A binder at this site had to cover nonpolar side chains scattered among glutamates, on a surface made partly of helices and partly of loops, while leaving the charges paired or in water. The target was a methyltransferase family protein from Desulfobotulus, possibly a single domain of it. All structures and binding outcomes here are computational estimates, and none was measured.

Target sequence: MNEEPIAAGKSSFELLDRQRLKDALGPLEGLVILDAACGAGNYTLALARWTGLHSRIYAVDLWEKGIFDLRKRIEDAGFTHIQALVADLSQGTTLAPESVDICLAATVLHDLALEGKAEGMLQALARTLKPGGRLAVVEFEKVAGPPGPPEHIRLSPEELTEMVRPFGFSLQETRPVGELLYLAVFSKQDQ

Starting 87-residue minibinder: SSSSAREEELRRLRFWLALYERILIYWQEELAELEQEAEADARGEGGEGGELTEEERARRRRQMVRARELIESARRRIERTRRRIAQ

The two are predicted to dock like this:
Amino acid sequence: MNEEPIAAGKSSFELLDRQRLKDALGPLEGLVILDAACGAGNYTLALARWTGLHSRIYAVDLWEKGIFDLRKRIEDAGFTHIQALVADLSQGTTLAPESVDICLAATVLHDLALEGKAEGMLQALARTLKPGGRLAVVEFEKVAGPPGPPEHIRLSPEELTEMVRPFGFSLQETRPVGELLYLAVFSKQDQ
Amino acid sequence: SSSSAREEELRRLRFWLALYERILIYWQEELAELEQEAEADARGEGGEGGELTEEERARRRRQMVRARELIESARRRIERTRRRIAQ
Repeated sequence: MNEEPIAAGKSSFELLDRQRLKDALGPLEGLVILDAACGAGNYTLALARWTGLHSRIYAVDLWEKGIFDLRKRIEDAGFTHIQALVADLSQGTTLAPESVDICLAATVLHDLALEGKAEGMLQALARTLKPGGRLAVVEFEKVAGPPGPPEHIRLSPEELTEMVRPFGFSLQETRPVGELLYLAVFSKQDQ
Repeated sequence: SSSSAREEELRRLRFWLALYERILIYWQEELAELEQEAEADARGEGGEGGELTEEERARRRRQMVRARELIESARRRIERTRRRIAQ
């Protein structure tokens, strides 16, 4: 096996209140959606169930085996609007510029920061999002765990906002989306 | 104004510096734990499950190399950021 999986944000899906996330993302039909560093793809499959043939979902992770397994789950479920790709998004060349309406980064940014990849990822996401597109980040609340990373590695909504601001993102809202999880939604600013 | 732009730049640099410092500590602690486990294994004190396999030892060695690389990466980012703050 050529690559170790990106450990970034290994699934927090059991802690997620799926309805709260769905409501916060709003209408998704007709949109192009990226699940960035999707891991095993639990958020990908949730997005797939919330959308139909007028949407497109890209699920991207470095983890080759994880993506192969996800492709089988997509195929077995009969979804035809999802494309799962093996790639390192932090390298910045996976998707065409200005091609995506929403990027979801679910419990991955803290791990990418630990690996020195957060800046490259955020630059790639900013390039990939359409003008006015949204970056949706799910992260752990900054409180003592477990579950989740150590408290001092967690990113409060305030810290997250400062992390993404240099890449042209401004905060639109935050809300809880599960016990120990929050969602922060950012818009990509023109210029 | 350019004074306001520099103040905002310093705020950004201080945020990244603090984050890189936390990351450095994280990997230093991770490496120390891995080294302690390796030392205990060498003395036959492998803990749970008894003796480790060679595959498990190789995995730990790779983890230690990665931790050392990420420590050095964090140190370089800290130094670079400190220099920019001092400008």

The binder's first helix laid Phe15 and Trp16 against target Met163, and Ile23, Tyr26 and Trp27 around target Leu114. Its second helix met target Glu115, Gly116 and Glu119. Each trial made a change in the best binder so far, called the baseline.

The first trial, Leu19Arg, gave a large predicted loss. Leu19, on the first helix, had only grazed target Met163. Arginine packed against target Leu155 and Met163 and hydrogen-bonded to the Ile153 backbone, but brought its charge close to target Lys142. Binder Arg12, Phe15 and Trp16 each lost a contact, so repulsion and crowding probably outweighed the new bond.

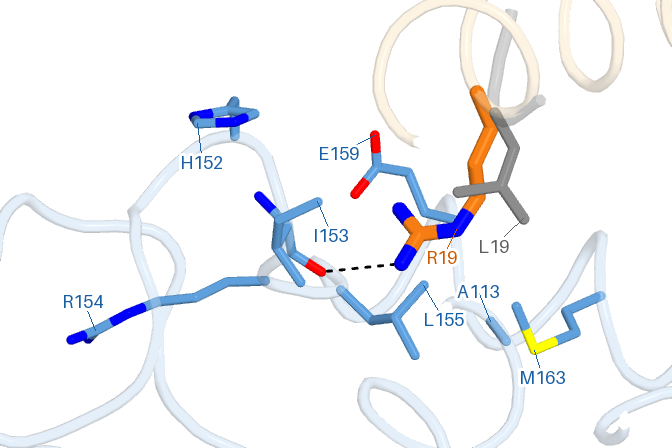
Leu19Arg near target Ile153, Leu155 and Met163, with the old side chain gray, the new one orange and target residues blue. These views use one predicted model apiece and draw its polar contacts as dashes; the text goes by what most predictions agree on, which may be fewer bonds.

Tyr26Ile, further along that helix, also produced a large predicted loss. The tyrosine had rested on target Leu114, Pro150 and Ile153, whereas isoleucine kept Leu114 and traded the other two for His152. A short, branched side chain apparently could not span the surface that the ring covered.

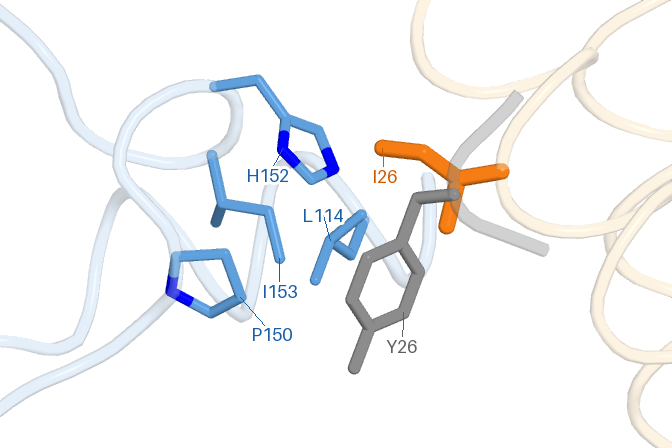
Tyr26Ile with target Leu114, Pro150, His152 and Ile153.

Ile23Val brought a predicted gain and became the baseline. Isoleucine had touched target Ala113 and Leu114. Valine, one carbon smaller, kept only Leu114, while binder Trp16 picked up target Ala118. The trimming may have let the first helix settle more comfortably.

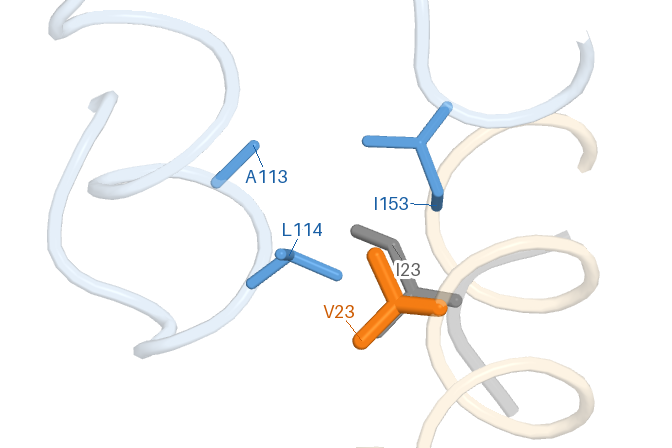
Ile23Val beside target Ala113, Leu114 and Ile153.

With Trp27Ile came a large predicted loss. Tryptophan had both packed against target Leu114 and hydrogen-bonded to its backbone. Isoleucine, which has no side-chain donor, scarcely reached that residue, and binder Arg77 lost its bond to the target Gly116 backbone. The indole's combination of a broad face and an NH probably mattered.

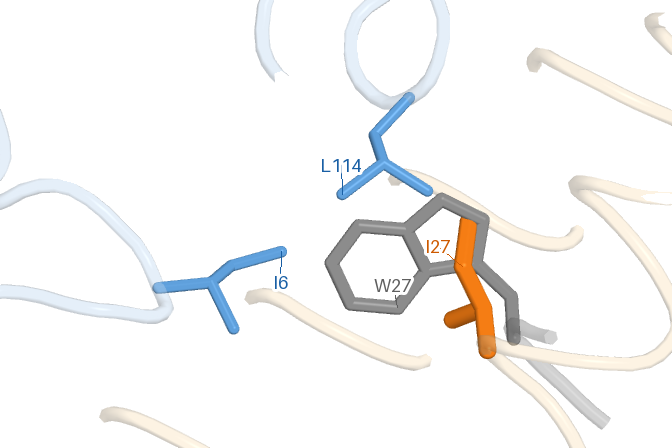
Trp27Ile with target Ile6 and Leu114.

On the second helix, Leu70Glu left the prediction about level and was not kept. Leucine had lain against target Glu115, while glutamate only brushed it and Leu114. Binder Arg22, Trp27 and Arg77 each gave up a contact, and the contacts do not explain why this cost so little.

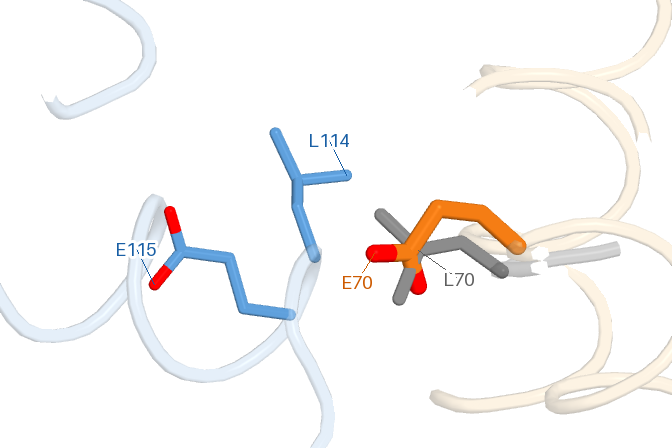
Leu70Glu near target Leu114 and Glu115.

Phe15Tyr added a single hydroxyl and caused a large predicted loss. The ring still met target Glu159 and Glu162 but no longer Met163, and binder Trp27 stopped packing against target Leu114. The hydroxyl's need for water or a partner may have drawn the ring away from the methionine.

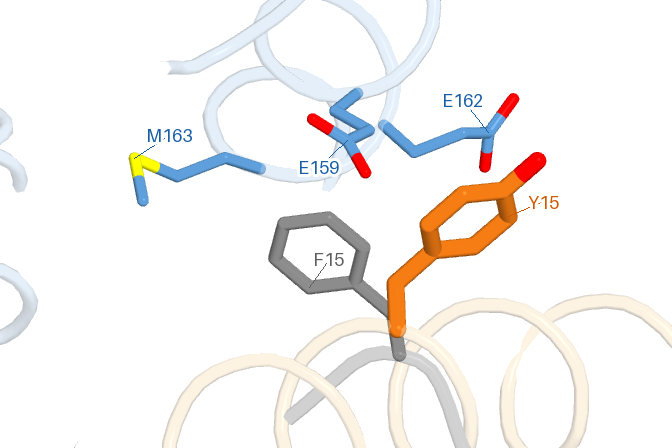
Phe15Tyr with target Glu159, Glu162 and Met163.

Arg59Gly made no appreciable predicted difference, so the baseline stood. This second-helix arginine had only skimmed target Glu4, and glycine made no lasting contact, which suggested a peripheral position.

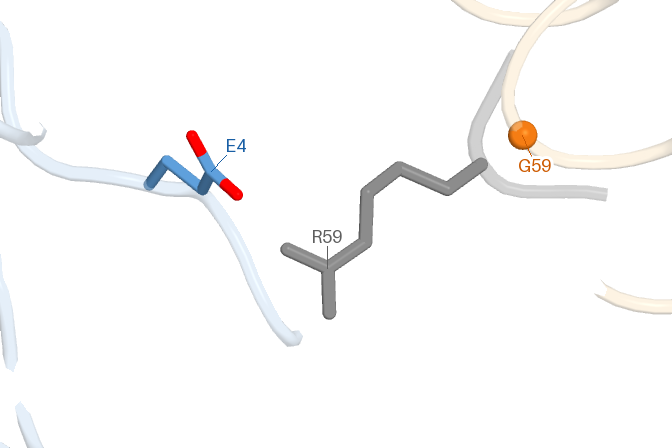
Arg59Gly near target Glu4.

The next trial, Arg62Leu, was likewise neutral in the prediction and was set aside. It removed a salt bridge from the second helix to target Glu3 and put nothing in its place. Exposed ion pairs often contribute little because water competes for both partners, as may have happened here.

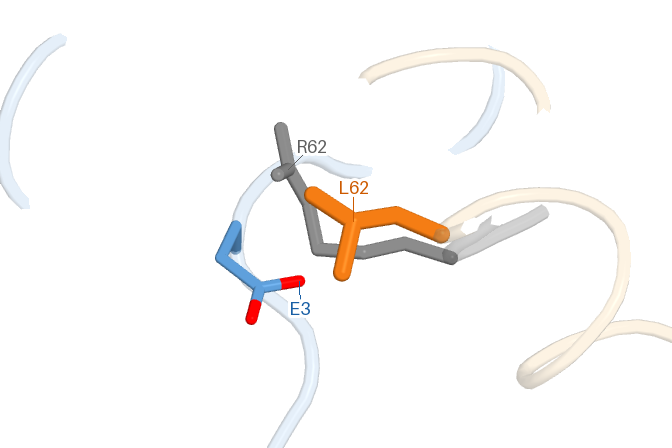
Arg62Leu near target Glu3.

Leu19Trp led to a large predicted loss. Where leucine had lightly touched target Ala113, Leu155 and Met163, tryptophan pressed against Ala113, Ile153 and Leu155, and the binder shifted. Its Arg12, Trp16 and Tyr26 came away from target Pro166, Ala118 and Pro150, respectively, and Arg12 approached the like charge of target Arg165. Together with the arginine result, this suggested little spare room at position 19.

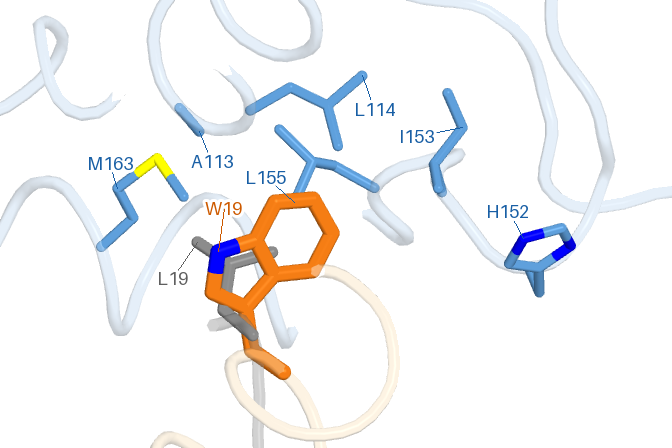
Leu19Trp among target Ala113, Ile153, Leu155 and Met163.

For Val23Phe, too, the predicted loss was large. The ring added target Ala113 and Ile153 to valine's contact with Leu114, but binder Trp16 lost target Ala118 and Glu119, and binder Arg12 lost target Pro166. Extra local packing seemed to come at the expense of the fit further along the helix.

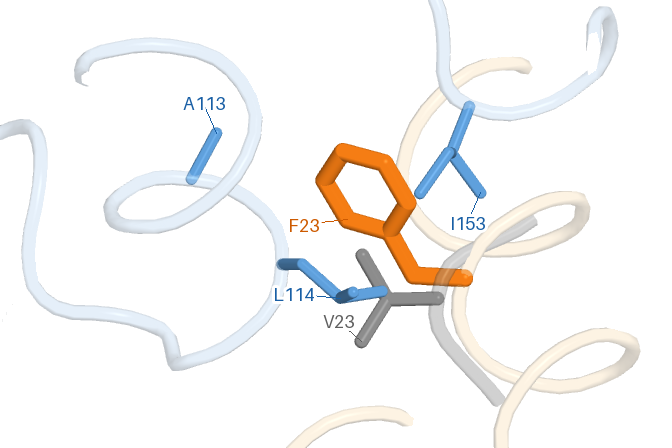
Val23Phe beside target Ala113, Leu114 and Ile153.

Trp16Ala resulted in a large predicted loss. The indole had covered target Ala118, Glu119 and Met163, whereas alanine held no stable contact. Binder Arg22 and Tyr26 also lost packing against target His152 and Pro150, respectively, consistent with Trp16 anchoring the helix as a whole.

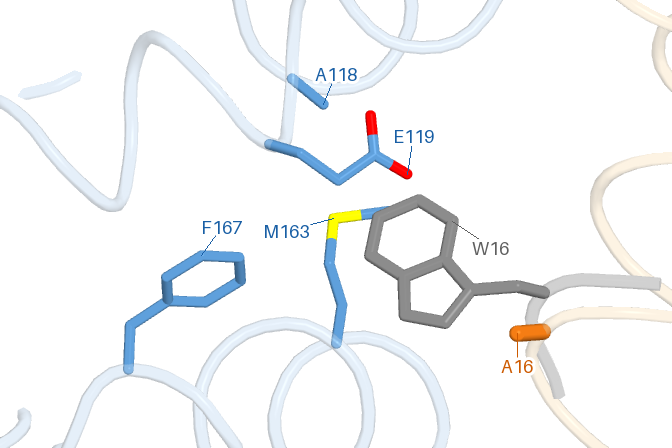
Trp16Ala with target Ala118, Glu119, Met163 and Phe167.

Val23Met yielded neither a predicted gain nor a loss, and valine stayed. Methionine retained target Leu114 and reached Gly116, and binder Tyr20 gained packing against target Glu119, but binder Arg22, Tyr26 and Trp27 each shed a contact. A flexible chain could perhaps adapt where the rigid phenyl ring could not.

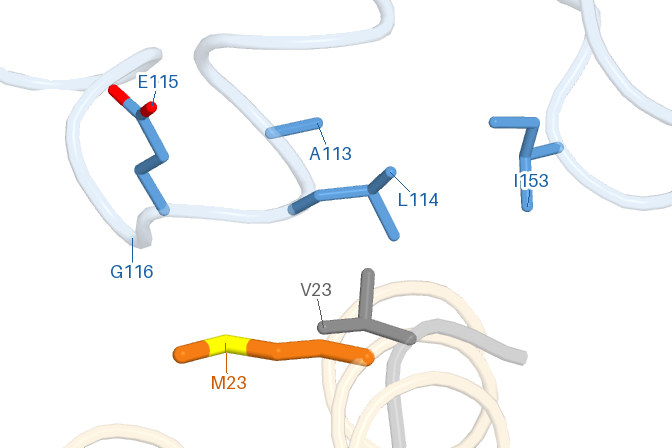
Val23Met near target Ala113, Leu114 and Gly116.

After Arg62Ala the prediction was essentially unchanged, and the baseline was retained. The salt bridge to target Glu3 disappeared again, with no replacement. Since leucine and alanine behaved alike, that ion pair appeared dispensable.

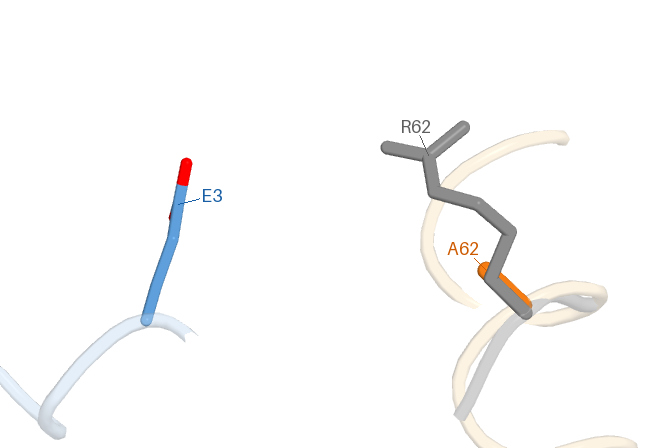
Arg62Ala near target Glu3.

Glu29Arg reversed a charge on the first helix with little predicted effect, and was not adopted. Both side chains merely grazed target His152, although binder Arg22 lost its packing there. Position 29 was probably too marginal for its charge to count.

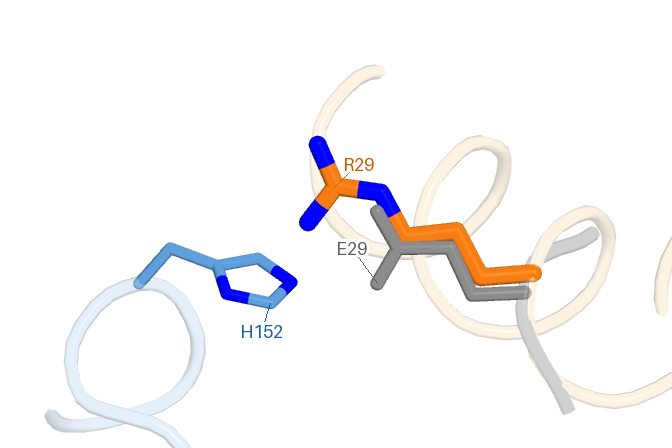
Glu29Arg beside target His152.

Ile71Arg, on the second helix, gave a predicted gain and was carried forward with Val23. Neither isoleucine nor arginine made a persistent contact with the target, but binder Arg12 acquired a salt bridge to target Glu119. An indirect effect on how the helices sat is possible, though the contacts at position 71 offer no explanation.

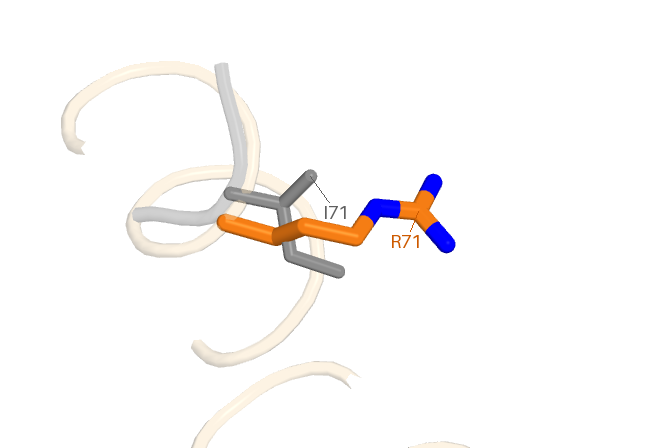
Ile71Arg, with no target residue close enough to be drawn.

Against this new baseline, Glu69Arg was predicted to bind about equally well and was not kept. Glutamate had made no regular contact, while arginine formed a salt bridge with target Glu3, and binder Arg66 gained a hydrogen bond to the target Glu4 backbone. Adding polar contacts near the target's N-terminus seemed to matter as little as removing them.

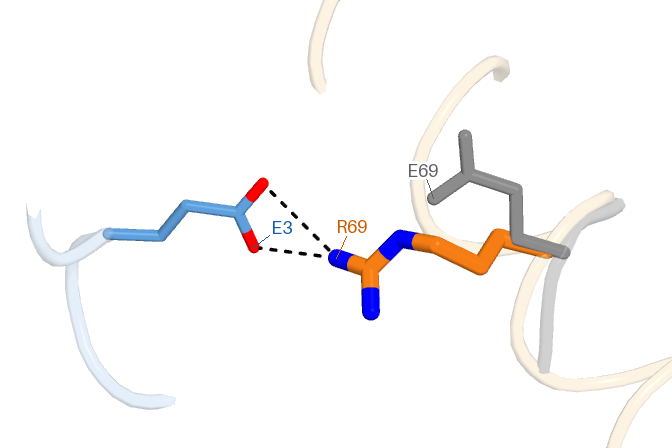
Glu69Arg near target Glu3.

Arg80Asp showed no clear predicted gain or loss, leaving the baseline in place. Neither side chain engaged the target from this second-helix position, which probably explains why the charge reversal was tolerated.

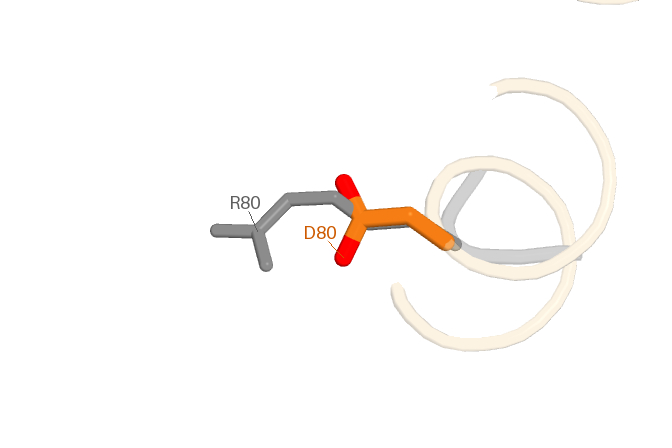
Arg80Asp, with no target residue near enough to be shown.

The best design overall was Ile23Val/Ile71Arg, a large predicted gain over the start, with a confidently modelled interface.

Final sequence: SSSSAREEELRRLRFWLALYERVLIYWQEELAELEQEAEADARGEGGEGGELTEEERARRRRQMVRARELRESARRRIERTRRRIAQ

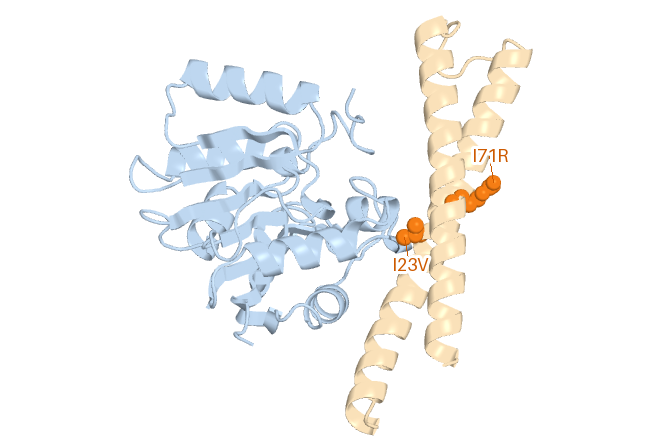
The whole final complex, with the target pale blue, the binder pale orange and the Ile23Val/Ile71Arg side chains as orange spheres.

The predictions favored a binder whose first helix carried the interface on two aromatic pairs: Phe15 and Trp16 over target Met163, and Tyr26 and Trp27 around target Leu114. Position 15 did better without a hydroxyl, position 16 with a broad ring, position 26 with a ring reaching target Pro150 and Ile153, and position 27 with an indole that could bond to the target backbone. Between the pairs, modest aliphatic side chains were preferred, leucine at 19 and valine at 23, with methionine tolerated at 23. Arginine was favored over isoleucine at 71, away from the target.

Around this core, the final model paired binder Glu8, Arg11, Arg12 and Arg22 with target Arg165, Glu162, Glu119 and Glu159, respectively, although no trial changed those binder residues. Salt bridges to target Glu3 offered little predicted benefit. Above all, the predictions argued against replacing the aromatic anchors with smaller aliphatic residues, and against arginine or tryptophan at 19 or phenylalanine at 23, where new local contacts came with losses elsewhere along the helix.